The target is a flavin reductase family protein from Pseudomonadota.

Target sequence: MADSVTPPDMLTPKQWRAAMGAFPSGVTIVTSWQNGKPIGTTISAFSSLSLVPPLLLVCMDYKNPALTPIEETKVFGVNILGCDSTHLALHFGKDPDADRFASVNYRARAGGAPQLSDAPVFIDCTLEHSYEGGDHKIFVGRGIHIEHAHVTAPLLYHKGTFPTFEPR

Starting binder sequence: MYPISLSDLSSEEKAKLIRQLKEAVKKAMDDLGDSKDDVIESLYAMYGDNDEDFLYILRQIFNQ

Co-folded model of the target and the binder:
């Protein structure tokens, strides 16, 4: 037998996902354009980044069909979901399909990304930077427009579940 | 979104998740026109890394 090298102990994807899932998050639908048609995908890997300039980031798997549209158009929207929109998280939770917007109310500013009518917060972004991070890209967006209502109960994601937000 | 193992959830947490998923699936099919196959694909994206968890969720949601 050829020389056998014992690999170092490595974290498995299952171990990693379990640890990362312990950190609660909101849920977003990231939107853009593919050949002039709206496209969207469910993303929980979102963070604020900077106040001046106003920057955020999203992390997107290299297999996600929305990657190329965002890189080509340089435009994406972040739609932060409310607690009664788990159905939208499911609807956009598979690979993007141009027909996903046939049944979804949305609008867009000239030069902006699709805004879901049912999302309580929308951030219109231009793509500022793109970085590689293992099996994901990091898209840094510069916020150029915000629409929001009072968000009283967000959609939360924790350990693969959607816990109820119970205000006091 | 990263899938996790349902074995870390209590019986009550699992029951609550199933109720929430049933409601979301019904709304996605009724209001957004999603087919059963569309919903299964989305659930697979969320829970498909663990075959037992995925089959459990499908059985509970579709009563199979």

All structures and effects described here come from prediction rather than measurement, and real binding may differ.

## Mutant 1

What happens with P3->Y in the binder's N-terminal loop, L17->M in helix 1 and V39->M in helix 2?

Result: The mutant comes out ahead in the prediction and becomes the parent. The longer M39 reaches target L90, which valine did not steadily touch, plausibly adding hydrophobic burial. Y3 rests on target G160 where proline met R17, and M17 keeps leucine's contact with target T161. No single mutation can be credited.

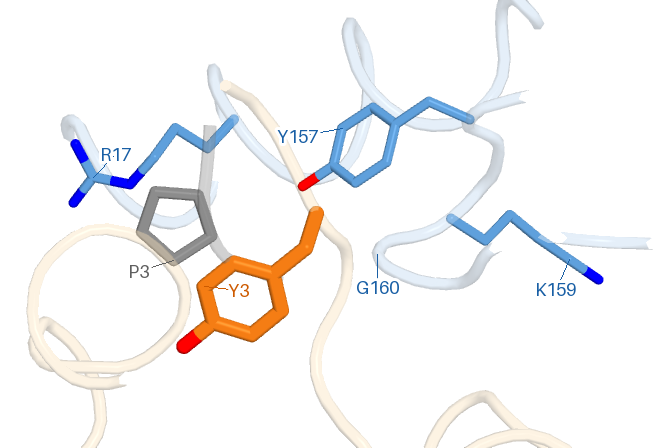
P3->Y near target R17, Y157, K159 and G160, with the old side chain gray, the new one orange and target residues blue. Here and below, any dashes link polar atoms that lie close in one sampled model; some don't hold up in repeat predictions, and the text doesn't count them.

## Mutant 2

How does the binder fare with L32->M in helix 1, L43->F in helix 2 and D49->N in the following loop?

Result: It is predicted to bind more weakly, so the parent stays. M32 adds target L88 and V104 to leucine's contacts, and F43 settles against target L90. Neutral N49, however, cannot keep aspartate's salt bridge to target R17, which may outweigh the extra packing.

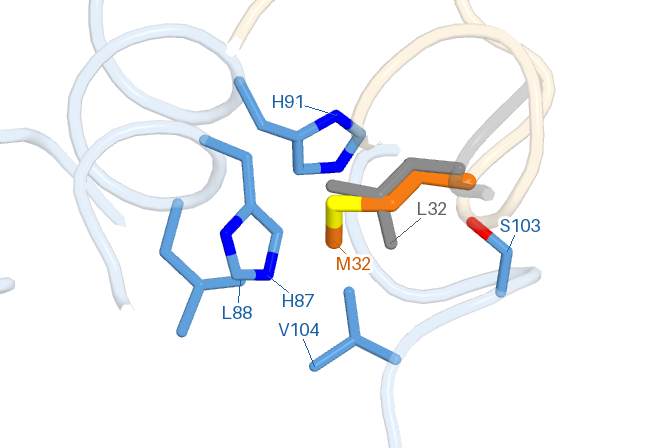
L32->M among target H87, L88, H91, S103 and V104.

## Mutant 3

What follows from K27->R in helix 1, A45->N in helix 2 and N50->D in the loop beyond it?

Result: This mutant is superior by the score, and all three mutations join the parent. R27 still lies against target H87, and its guanidinium adds a hydrogen bond to the target's D84 backbone. Where alanine only grazed target G93, N45 hydrogen-bonds to that backbone and to D95. The newly charged D50 pairs with target K14. Any of these polar links could contribute.

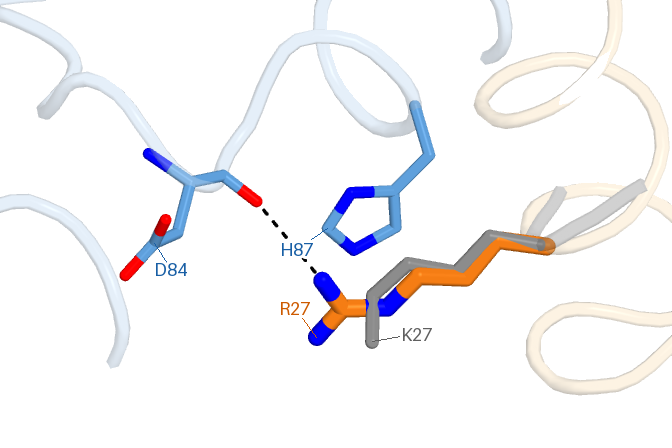
K27->R beside target D84 and H87.

## Mutant 4

What is the effect of Y2->L near the N-terminus, with D38->E and S42->A in helix 2?

Result: A weaker binder is expected. L2 touches target Y157 but loses tyrosine's backbone hydrogen bond there and its packing against target R17 and M20. E38 pairs with target K94 instead of R100. Lacking a hydroxyl, A42 cannot hydrogen-bond to the target's L90 backbone. The cost may be shared among these losses.

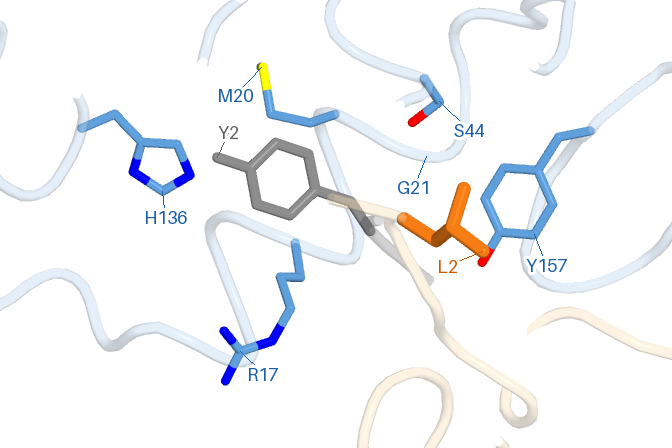
Y2->L near target R17, M20, G21, S44, H136 and Y157.

## Mutant 5

Where do D38->E and M46->V in helix 2, plus the loop mutation D49->M, leave the design?

Result: It falls far behind in the prediction. E38 forms salt bridges with both target K94 and R100, but uncharged M49 loses hold of target R17. The short, branched V46 makes a backbone hydrogen bond to target Y157 while giving up methionine's packing on F162, possibly leaving that ring poorly covered.

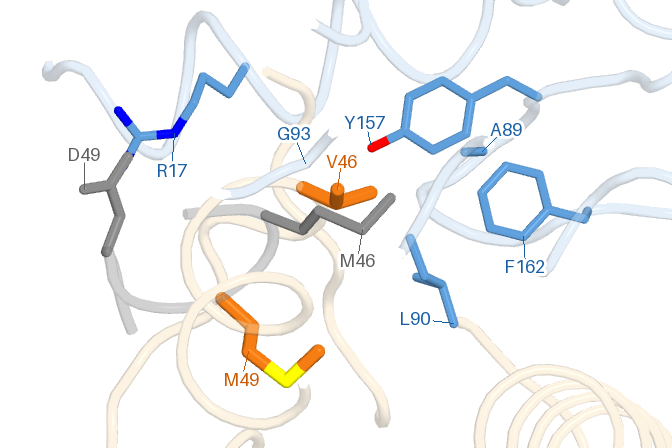
M46->V and D49->M with target R17, A89, L90, G93, Y157 and F162.

## Mutant 6

What do V25->T in helix 1 and E41->D and L43->Y in helix 2 do together?

Result: They are predicted to be harmful. T25, like valine, only brushes target L90, while Y43 now packs against it. D41 still touches target K94 but loses glutamate's salt bridge to it and the hydrogen bond to the target's D95 backbone. Aspartate keeps the charge yet may lack the reach.

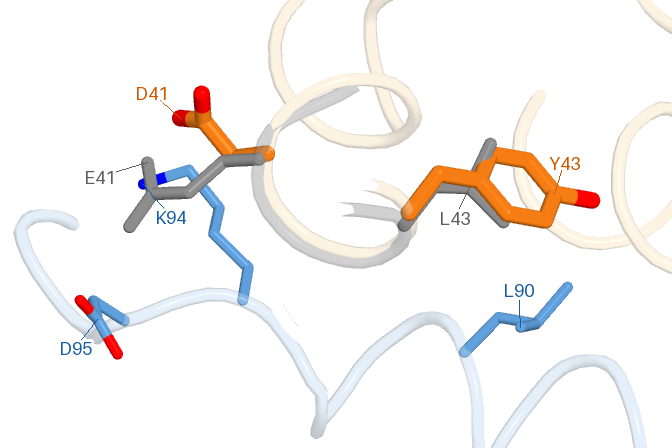
E41->D and L43->Y near target L90, K94 and D95.

## Mutant 7

What if D38->E and D49->M are combined with S5->D in the N-terminal loop?

Result: The mutant is inferior by the score. D5, like serine, hardly meets target K14. E38 again pairs with target K94 and R100, and M49 again lets go of target R17. Mutant 5 shares these two mutations and drops further, which suggests that M46->V is costly, although S5->D also differs between them.

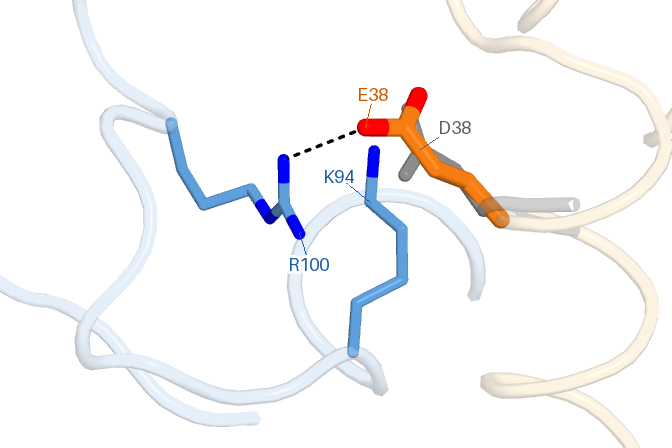
D38->E beside target K94 and R100.

## Mutant 8

How does the binder respond to Y3->W near the N-terminus, with E41->N and L43->K in helix 2?

Result: It is predicted to bind much more weakly, and its pose shifts. W3 rests on target G160, which tyrosine only skims in this parent. Neutral N41 loses glutamate's links to target K94 and D95. K43 makes a backbone hydrogen bond to target D95, but puts a charge where leucine lay near the hydrophobic target L90. The shift makes the cause hard to assign.

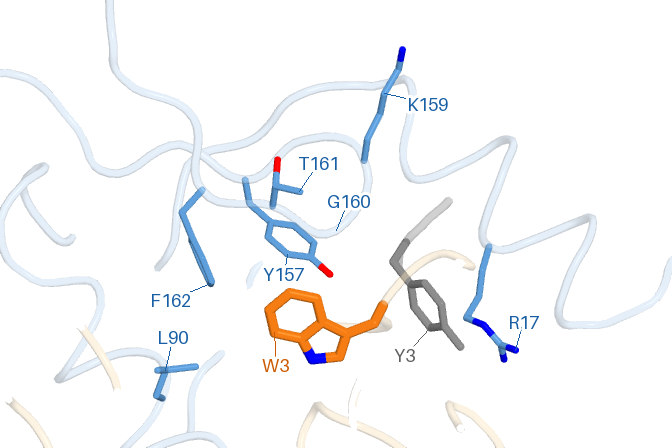
Y3->W with target R17, L90, Y157, K159, G160, T161 and F162.

## Mutant 9

What comes of Q20->I in helix 1, D38->E in helix 2 and D49->K in the next loop?

Result: The design is far inferior by the score, and no reliable binding arrangement emerges, so any explanation rests on the parent's contacts. Isoleucine cannot make glutamine's side-chain hydrogen bond to the target's F162 backbone. K49 would face target R17 with a like charge, and E38 lengthens the acid that paired with target R100.

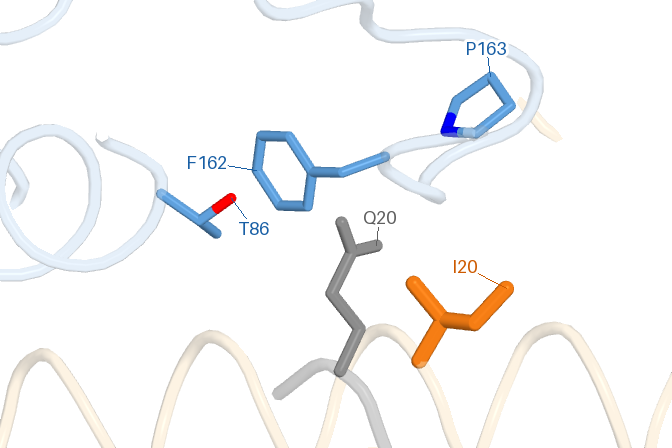
Q20->I near target T86, F162 and P163, with the mutant laid onto the parent's pose.

## Mutant 10

What happens with R27->G and L32->Q in helix 1 and D34->W in the loop between the helices?

Result: A much weaker binder is expected, sitting in a shifted pose. G27 loses arginine's contacts with target D84 and H87, and glycine may also loosen the helix. Q32 hydrogen-bonds to target H87 but gives up leucine's packing. W34 spreads over target H87, L88, H91 and V104, without aspartate's hydrogen bond to H91 or salt bridge to R100. Its bulk apparently does not compensate.

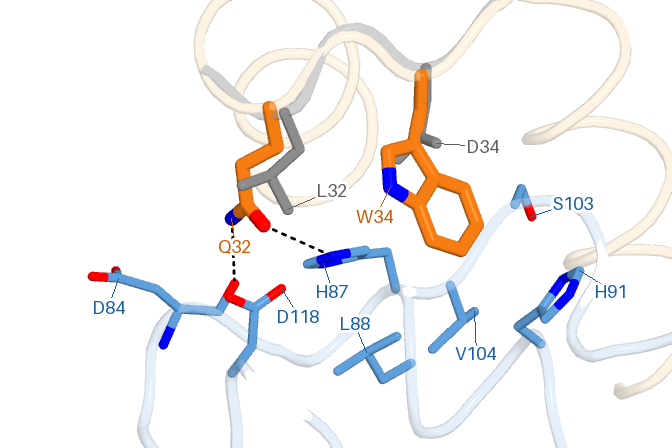
D34->W and L32->Q near target D84, H87, L88, H91, S103, V104 and D118, with the old binder laid onto the new pose.

## Mutant 11

How do M1->Y at the N-terminus, L21->I in helix 1 and S42->A in helix 2 affect the design?

Result: It comes out behind in the prediction. Y1 touches and hydrogen-bonds to target T42, leaving methionine's place against target S44, Y157 and F162. I21 also loses target F162, perhaps because its earlier branch shortens its reach. A42 again lacks serine's hydrogen bond to target L90.

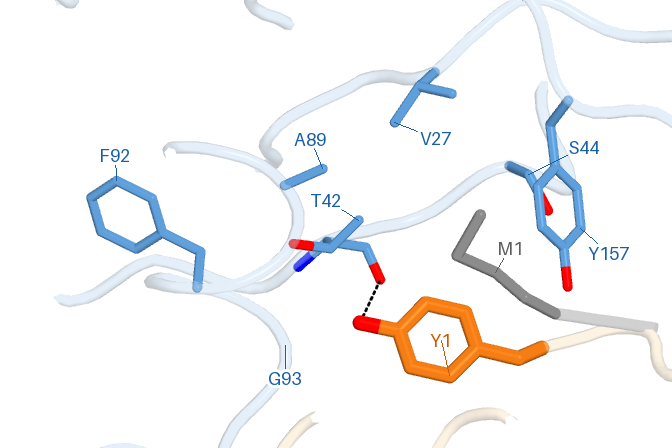
M1->Y among target V27, T42, S44, A89, F92, G93 and Y157.

## Mutant 12

What about Q20->V and A24->M in helix 1, together with M39->Y in helix 2?

Result: The combination is predicted to be very harmful, and the binder's placement becomes uncertain. In the parent, A24 fits against target T86, H87 and L90, with M39 also on L90, so larger residues may crowd this patch. Valine also lacks the amide that links Q20 to the target's F162 backbone.

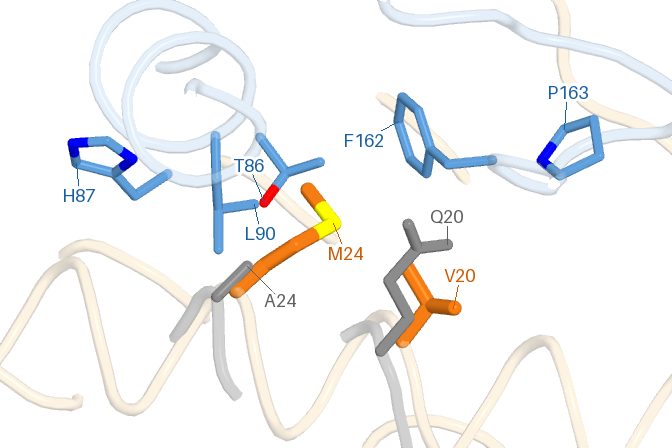
A24->M and Q20->V near target T86, H87, L90, F162 and P163.

## Mutant 13

What changes when the N-terminal loop takes Y2->K, Y3->K and I4->V?

Result: The mutations are predicted to be harmless but no real help, and the parent stays. K2 leaves target R17, keeps its links to target M20 and Y157, and adds hydrogen bonds to target M20, F23 and S44. K3 now rests on target R17, while V4 adds target G21, Y157 and G160 to isoleucine's K159. Binder E41 and D49 lose their salt bridges, which may offset these gains.

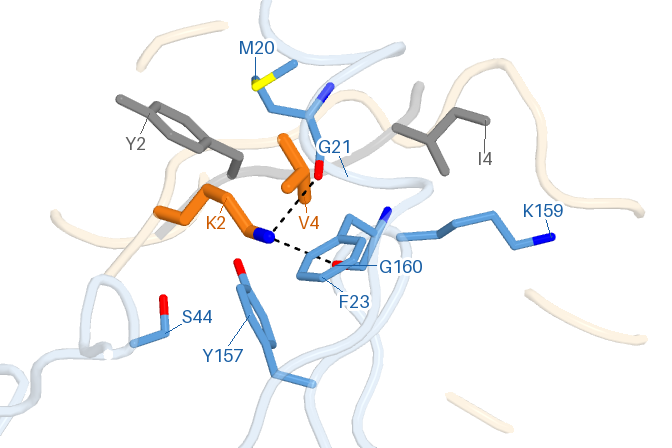
Y2->K and I4->V with target M20, G21, F23, S44, Y157, K159 and G160.

## Mutant 14

What do D38->E, E41->T and S42->A, all in helix 2, bring?

Result: Binding is predicted to weaken. E38 trades target R100 for K94, and binder D34 does the same. T41 touches target K94 and D95 without glutamate's salt bridge or hydrogen bond, and A42 packs against target L90 without serine's hydrogen bond. Simple contact seems a poor substitute for these polar links.

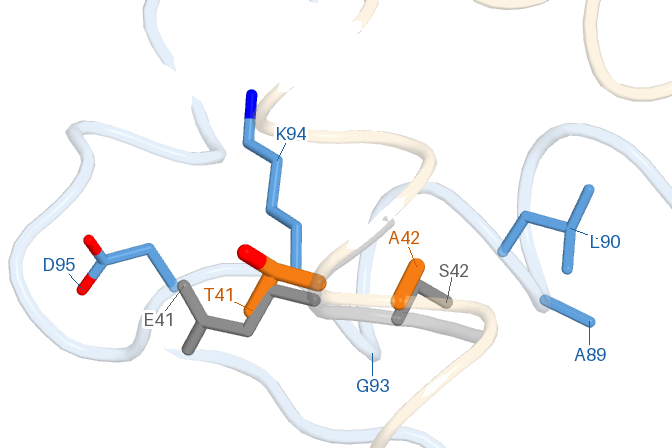
S42->A and E41->T beside target A89, L90, G93, K94 and D95.

## Mutant 15

How does the binder do with Y2->F and I4->S in the N-terminal loop and M17->L in helix 1?

Result: It comes out about level in the prediction, and the parent is kept. F2 moves from target R17 and M20 to V27, T42, I43, S44 and Y157, while binder M1 relocates. S4 swaps packing on target K159 for a backbone hydrogen bond to target R17. L17 keeps target T161 and adds F162. The loop seems to have several comparable arrangements.

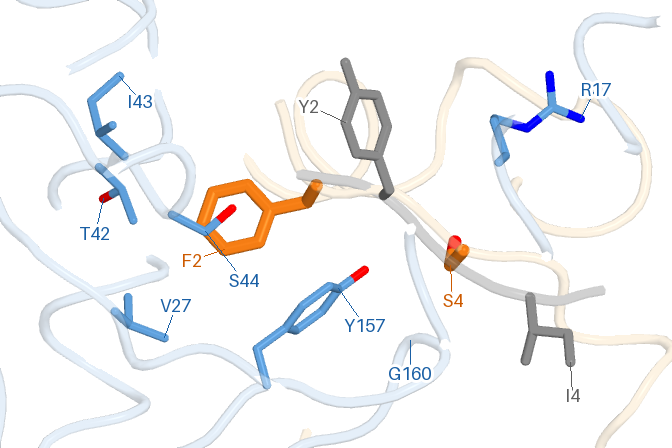
Y2->F and I4->S near target R17, V27, T42, I43, S44, Y157 and G160.

## Mutant 16

What is the outcome of Q20->D, R27->L and L32->V, all in helix 1?

Result: The mutant is expected to be a far weaker binder. The shorter D20 loses glutamine's hydrogen bond and scarcely reaches target F162. L27 stays on target H87 but cannot hydrogen-bond to D84. V32 keeps target H91 and the backbone hydrogen bond to S103, yet no longer packs against H87 or S103. Each loss could contribute.

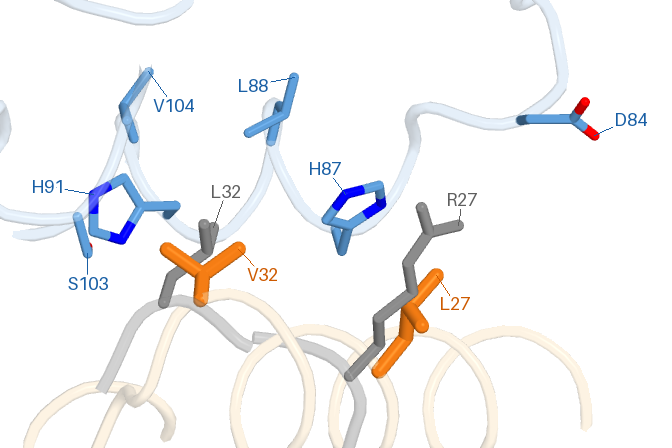
L32->V and R27->L with target D84, H87, L88, H91, S103 and V104.

## What the target wants

The best design is mutant 3, which carries P3->Y, L17->M, K27->R, V39->M, A45->N and N50->D. It is far superior to the start by the score, and its interface is predicted with confidence.

Final binder sequence: MYYISLSDLSSEEKAKMIRQLKEAVKRAMDDLGDSKDDMIESLYNMYGDDDEDFLYILRQIFNQ

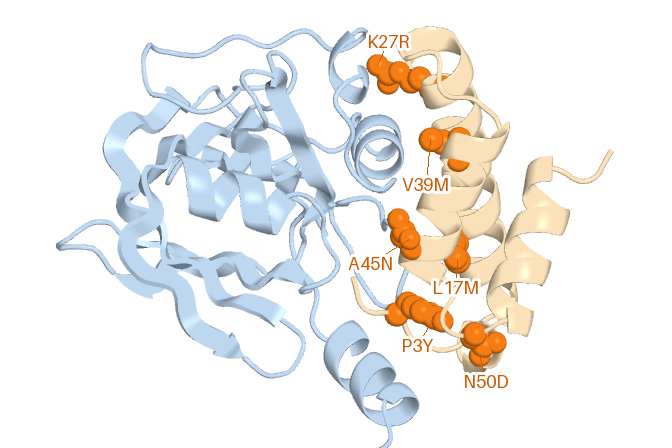
The whole final complex, with the target pale blue, the binder pale orange and side chains that differ from the start as orange spheres.

Because mutations always come in groups, the preferences at single positions are inferences. The predictions favor covering target F162 with binder L21 and M46, and bonding to its backbone with Q20. Every mutant that replaces Q20 falls far behind. Around target H87 and L90, they favor a small A24, hydrophobic L32 and M39, and an R27 that reaches the target's D84 backbone.

They also favor acids facing the target's basic residues: D34 and D38 at R100, E41 at K94, D49 at R17 and D50 at K14. Length seems to matter as well as charge, since every mutant with D38->E or E41->D does worse. Binder S42 and N45 supply hydrogen bonds along target L90 to D95.

Binder positions 2 to 4 appear the most tolerant. Elsewhere, the predictions argue against crowding positions 24 and 39, shortening M46, removing the charge at 49, or trading a hydrogen bond or salt bridge for hydrophobic contact alone.